# Shaping a minibinder for a phage virion morphogenesis protein

The starting design, a 72-residue minibinder, wrapped around a phage virion morphogenesis family protein, or possibly one domain of it. Its first helix lay against the target's terminal helices, a long loop and second helix followed the target's middle region, and a strand near its C-terminus paired with a target strand.

Target: MNLEEFNEYLRNIPEKINEVAPTIVAETAVEYYKQRFEEKAFDGKEWDKGKPKKRGSLLVESGNLMNSIRPAEVGPERVVISAGNAHVPYAKVHNEGFDGEVTVKSHIRRKKGSNPRKNKNVLYGGDALVTEHKRNMHVVKRQFLGESKELADRIKTRLDDAIDNIL

Starting binder: LKERYEKWRENLFKDLTFRDPDAKKKLKKLVVEVDEDEEDDDDVILAVAKAAAKKGLGGVEREFSVKIPKFQ

Structure prediction before any mutation:
């Protein structure tokens, strides 16, 4: 190999890295973000437990949120990872939490054991009309997606390994 | 030549950037209406989430800028 061939070899390394880097970033990020649900921690900080549950939470433990994590865009120089879909509208609330006052709309509270085929707009005997009111709601922040030094370090390590494999 | 390569490689990851395109979109002023009182926290979360989703706040994203500098 002469000097000109060696210089051309070195100049081609960035192009070869660019061919694989978006995939490496996307795969590493999706893997890291999904692991948050196993570790119950983000960037070294454990999730808060929240209120004690009377029974298991199907919403949090169903896997639907974790499985909604996907590479929304994997292109030259740009990768986007997203979470949430029409069946998982709670990705942002889960990730950021919520602490605020809500308005409970007027509704009919059915007596226990009511026939589910009742007309929902009709007040039957034993039912109660609940008028509109306000209450406080709290959703614990359980971050699974966002900025992370731990993730950045993993991406840099895997890209560095890819460079070594090209050389 | 070796010093140029090592300097290039030391600086390689400085151009990698991670940013949150939704970082300033917060839930703090969300108006939430629920159809009935809910005892289950999952139903409360869904009520808040449905209100958020109507305002485009149902999902989350993270963007990665993946620029590899040329070797000169």

All structures and binding changes here are computed predictions, not experimental observations. Substitutions always refer to the binder.

## The first helix and C-terminal loop

The first candidate was Y5F+E36D+V66F. Y5 had touched target L167, E36 target H107, and V66 target A21, V25 and E77. The predicted effect was positive, and all three were carried forward. F5 added target L10, I13 and I163, and F66 added target P22, R78 and V79, while D36 only grazed the target. Broader nonpolar packing probably helped, though no substitution was tested alone.

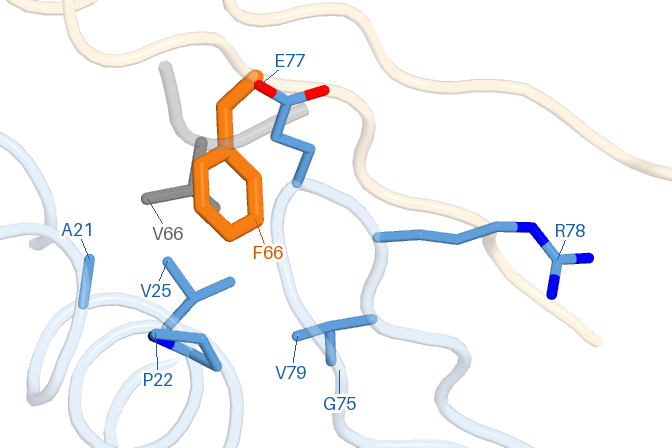
V66F beside target A21, P22, V25 and V79, with the old side chain gray, the new one orange and target residues blue. Each close-up shows one of several predicted models, with close polar atoms joined by dashes; the text goes by what most predictions agree on, which may be fewer bonds.

In K2L+D20N, K2 had lacked a steady contact, and D20 had sat near the similarly charged target E96. The modelled interaction got stronger, making this the best design so far and the background for what followed. L2 packed against target L10, and neutral N20 removed the likely repulsion. Either could account for the gain.

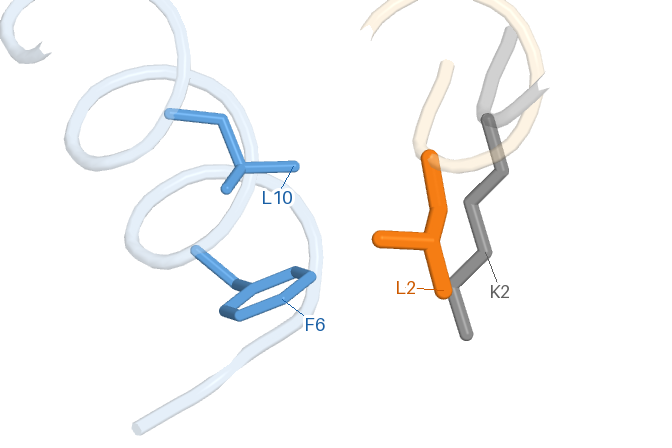
K2L beside target F6 and L10.

## The paired strand and second helix

F13L+R62P replaced F13, which lay on target K156 and L159, and R62, which touched target L145 and G146 and shared a backbone hydrogen bond with target I81. It was predicted to destabilize the complex greatly. The binder shifted, with L13 moving toward target A152 and P62 bonding to target A83. Proline lacks an amide hydrogen, so it probably disrupted the original strand pairing.

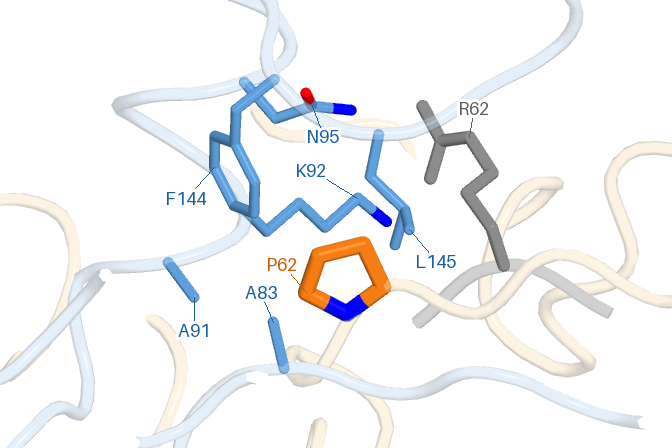
R62P near target A83, A91, K92 and L145, with the old binder superimposed on the new pose.

Next came K28S+V44Q+R62P. K28 had no lasting contact, V44 rested on target M137, and R62 was paired as before. This candidate was expected to be a weaker binder. S28 and Q44 made only glancing contacts, and the binder shifted again, suggesting the same proline problem.

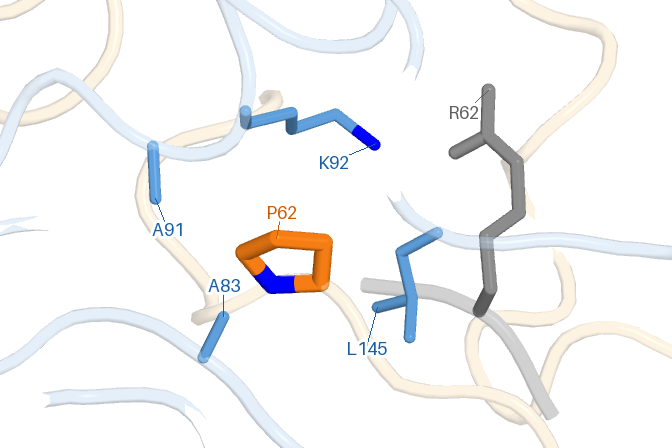
R62P near target A83, A91, K92 and L145.

F13L+V44Q+R62P combined substitutions at those contacts with target L159, M137 and I81. The predicted effect was negative, and P62 again moved to target A83. The loss was milder than with F13L+R62P, although Q44's faint contacts did not explain why.

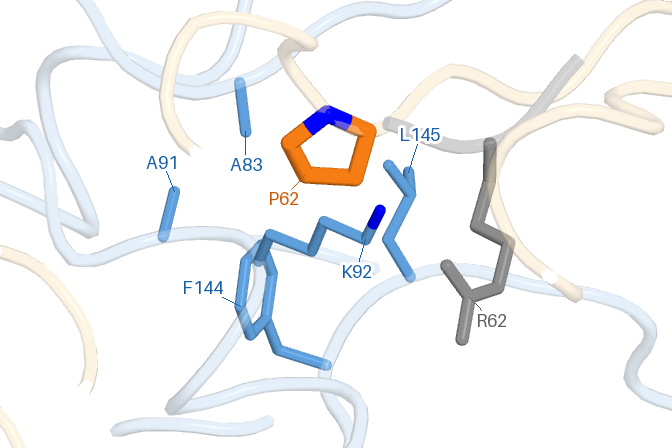
R62P near target A83, K92, F144 and L145.

D41Q+A49M altered the second helix, where D41 formed a salt bridge with target K53 and a hydrogen bond to the target K51 backbone, and A49 touched target Y90. The modelled interaction got much weaker. Q41 lost both polar links, while M49 reached target V93. The missing charge, crowding by methionine, or both may have been responsible.

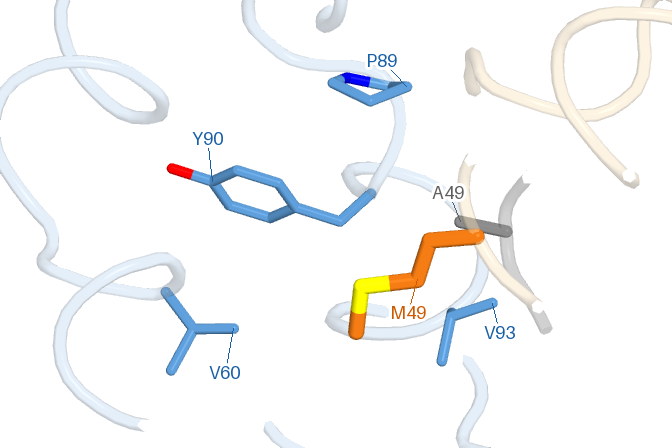
A49M beside target P89, Y90 and V93.

R62P+F64I changed the partner of target I81 along with F64, which sat among target V25, A29, Y33, V79, I81, L151 and I155. By the model, this candidate was far less likely to bind. I64 now bonded to target I81 and P62 to target A83. The strand had apparently slipped by two residues, giving up much of the packing in that hydrophobic pocket.

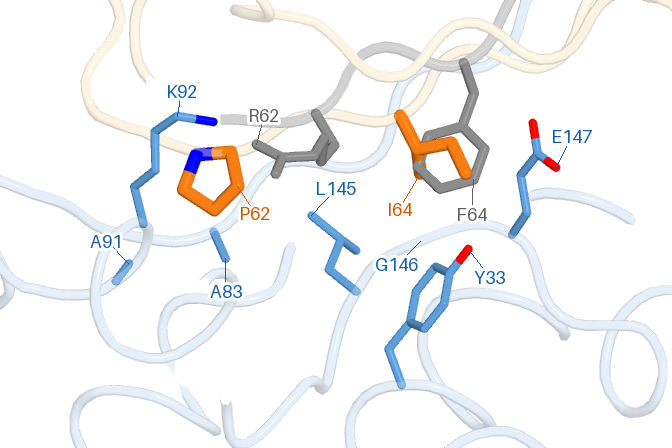
R62P+F64I near target Y33, A83, L145 and E147.

In V31E+R62P, the strand substitution accompanied a change to V31, which had leaned on target K105. The predicted effect was strongly negative. E31 merely brushed target T103, forming no salt bridge. The recurring shift again implicated proline, although R62P was never tested alone.

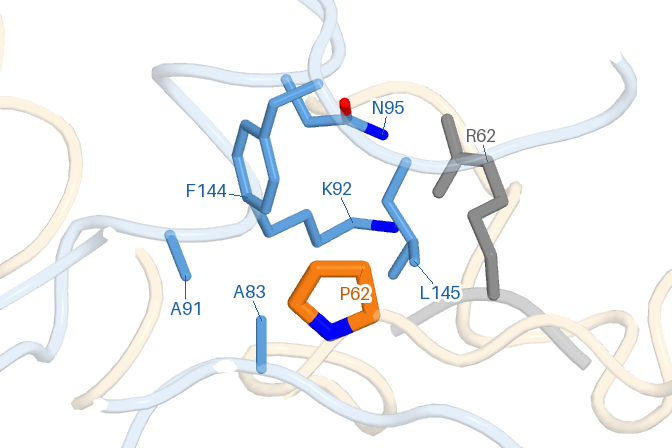
R62P near target A83, K92, N95 and L145.

## The loops and helix faces

L27Y+F66A replaced L27, against target K92 and F98, and F66, spread across target P22, V25 and P76 through V79. The candidate was expected to be a much weaker binder. Y27 kept its neighbors and added target V93, but A66 lost nearly all its packing and its backbone bond to target E77. Removing the ring was the likelier cause.

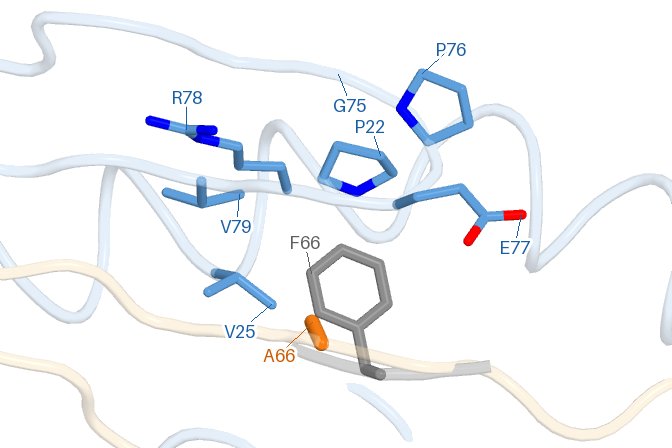
F66A beside target P22, V25, E77 and V79.

V31A+L46V shortened side chains touching target K105 and L59, respectively. It was predicted to destabilize the complex. V46 still reached target L59, whereas A31 scarcely met target T103 and K105. Thinner packing at either site could explain the decline.

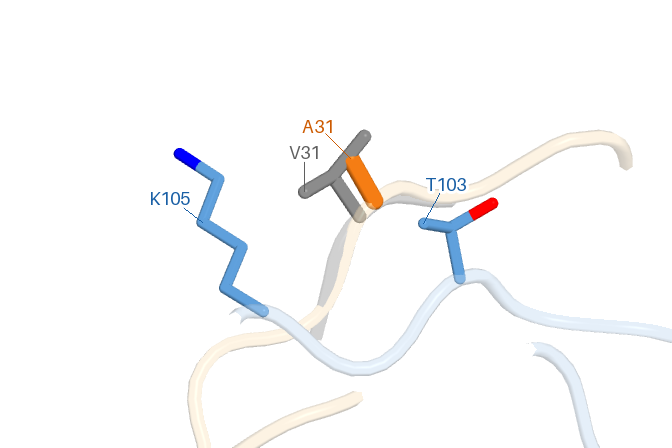
V31A beside target T103 and K105.

In F5L+V48T, F5 had lain on target L10 and I13, and V48 on target V93, F98, M137 and V139. The modelled interaction got weaker. L5 only grazed target L10, and T48 only target M137. Threonine resembles valine in shape, but its hydroxyl probably suited this oily patch poorly.

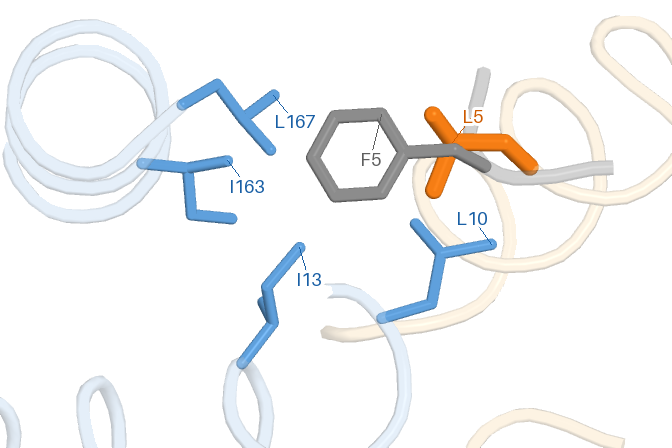
F5L near target L10, I13, I163 and L167.

F5L+V48D changed the same two hydrophobic contacts. This time the predicted effect was strongly negative. L5 touched target L167, and D48 held no steady contact. Since only position 48 differed from the previous candidate, the extra loss pointed to the cost of placing a charge in nonpolar surroundings.

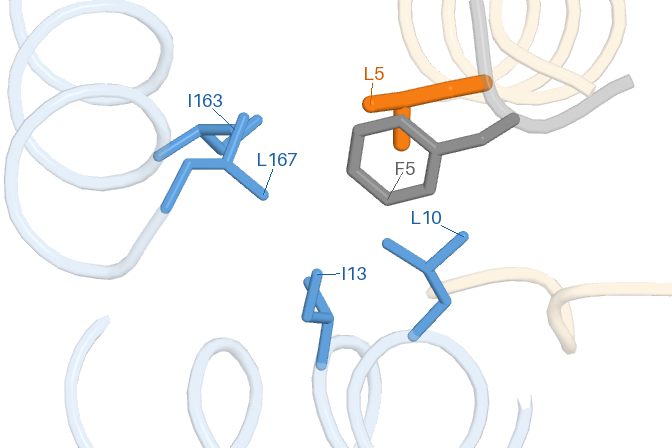
F5L, in the candidate with V48D, near target L10, I13 and L167.

L30T+A49E replaced L30, on target F98 and V102, and A49, on target Y90. The model made binding much less likely. T30 kept a backbone bond to target T103 but lost the side-chain packing. E49 reached target V93 and hydrogen-bonded to target H94, evidently too little to offset the lost packing or its own bulk and charge.

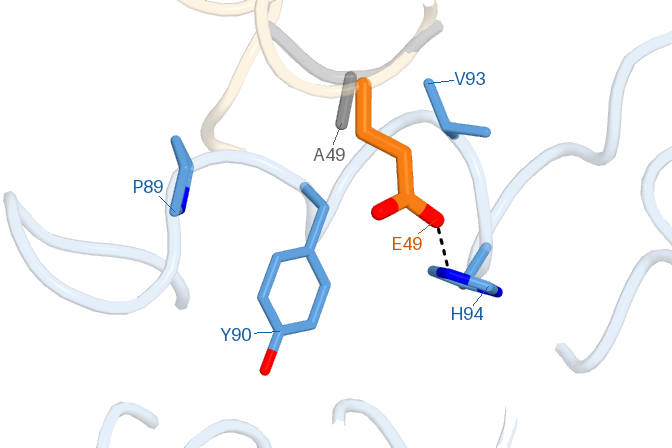
A49E beside target Y90, V93 and H94.

## The interface edges and polar links

F5W+V31D revisited F5, on target L10 and I13, and V31, on target K105. Predicted binding was essentially unchanged, and neither was kept. W5 extended to target I163 and L167, while D31 stayed against target K105. Both seemed tolerated, though opposing effects could have cancelled.

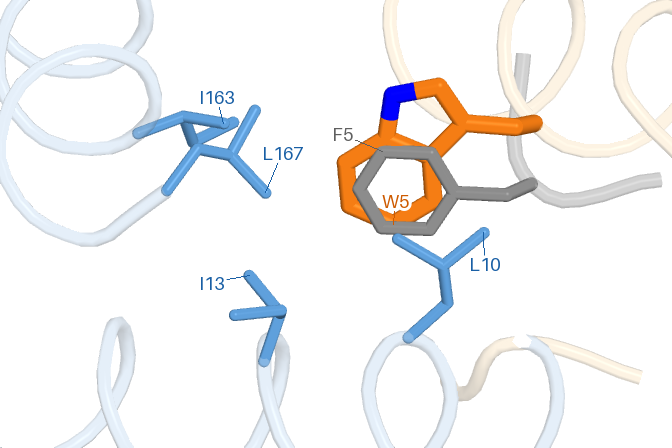
F5W beside target L10, I13, I163 and L167.

In L2F+K67R, L2 had packed on target L10, and K67 had just brushed target E77. The modelled interaction stayed about the same, so the best design so far was retained. F2 added target F6, and R67 remained marginal. Extra bulk at these edges appeared to offer little.

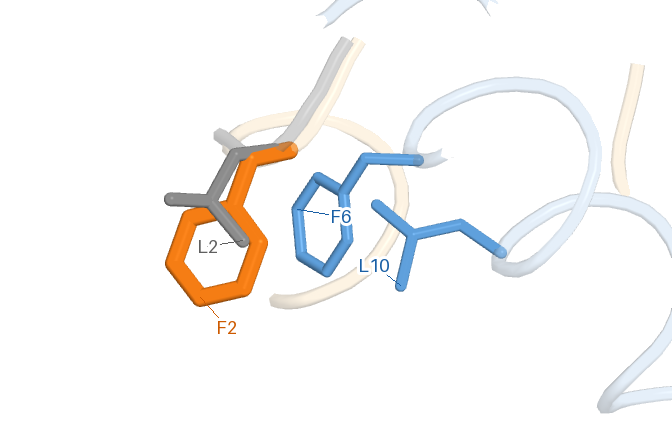
L2F beside target F6 and L10.

V48D+E63Q changed V48, in the patch around target V93 and F98, and E63, which formed a salt bridge with target R78. It was predicted to destabilize the complex severely. The binder shifted, D48 again found no partner, and Q63 lay on target V80 and S82 without the bridge. Both changes plausibly contributed.

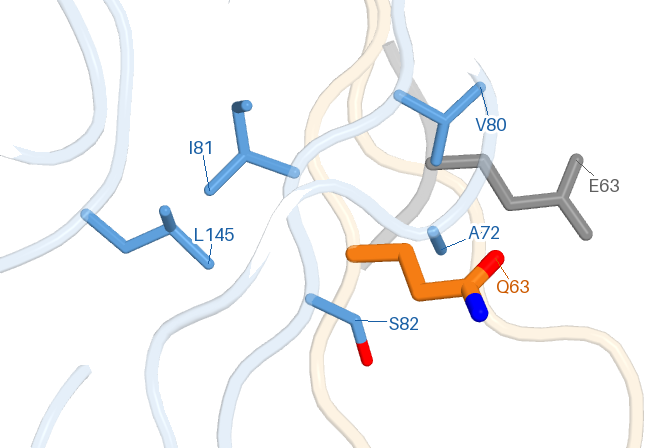
E63Q near target V80, I81 and S82.

L27G+K67S altered the packing on target K92 and F98 and the faint contact with target E77. A much weaker binder was expected. S67 remained peripheral, but G27 lost contact, and binder K25 lost its hydrogen bond to target K92. Glycine probably both removed packing and loosened the loop.

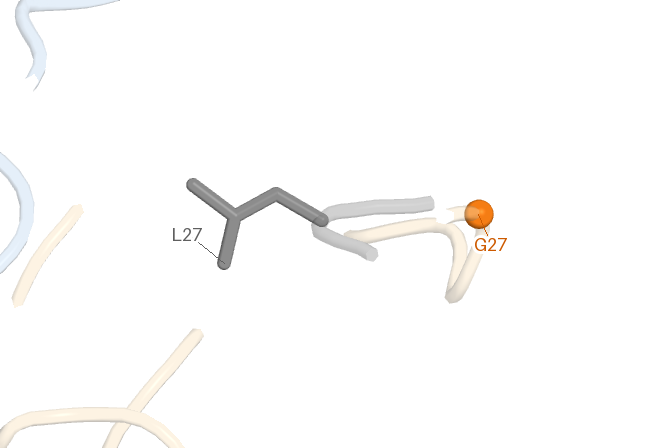
L27G, with no target residue close enough to be drawn.

F5Y+G58S+V60Y involved F5 on target L10 and I13, G58 bonded to the backbone of target A91 and K92, and V60, which packed there and paired with target A83. The predicted effect was negative. Y5 swung over to hydrogen-bond with target D160, S58 lost contact, and Y60 moved to target N85, A86 and P89. The larger residues at 58 and 60 probably did not fit, breaking the backbone bonds.

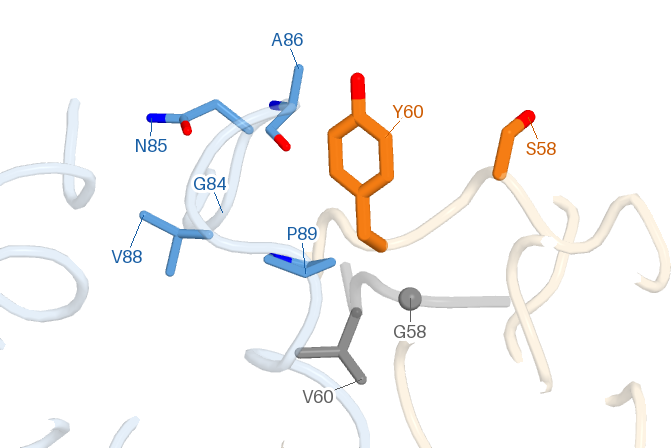
G58S+V60Y near target N85, A86, V88 and P89.

R9Q+F18T+E63Q replaced R9, salt-bridged to target D160 and D164; F18, on target E147, L151 and A152; and E63, bridged to target R78. By the model, binding became far less likely. Q9 and Q63 kept some packing but no salt bridges, and T18 lost contact. The cost could not be divided among these losses.

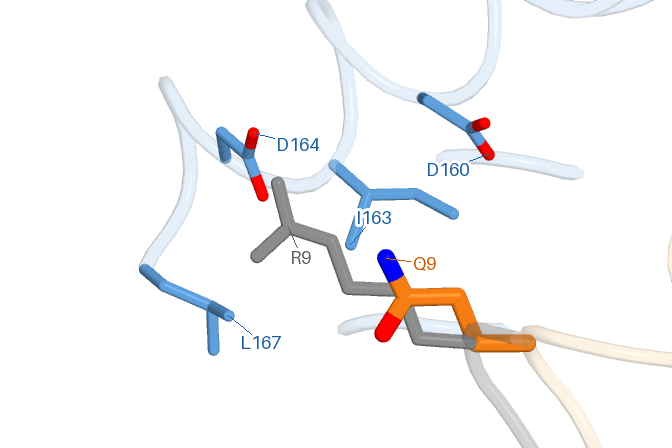
R9Q near target D160, I163 and D164.

## What the target favors

The best design overall was the second candidate, carrying K2L+Y5F+D20N+E36D+V66F. It was expected to bind more strongly than the start, and its interface was predicted with confidence.

Final binder: LLERFEKWRENLFKDLTFRNPDAKKKLKKLVVEVDDDEEDDDDVILAVAKAAAKKGLGGVEREFSFKIPKFQ

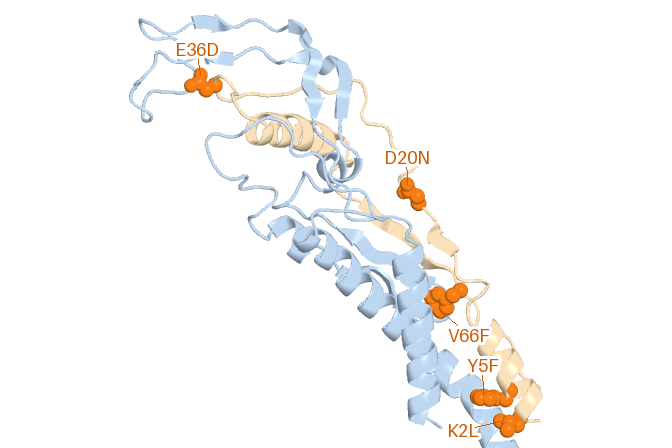
The final complex, with the target pale blue, the binder pale orange and side chains changed from the start as orange spheres.

Because substitutions came in groups, preferences at single positions remain inferences. The predictions favor aromatic binder residues at 64 and 66, against the hydrophobic surface around target V25 and V79, and at 5, beside target L10. They also favor nonpolar side chains at binder 2, 18, 27 and 30, valine at 48 against target V93 and F98, and small residues at 49, 58 and 60.

Around this packing, the predictions favor keeping binder R9 opposite target D160 and D164, binder D41 opposite target K53, and binder E63 opposite target R78, with a neutral residue at binder 20 near target E96. They argue against proline in the paired strand, polar or especially charged groups at binder 48, and trimming the large hydrophobic side chains that anchor the loops.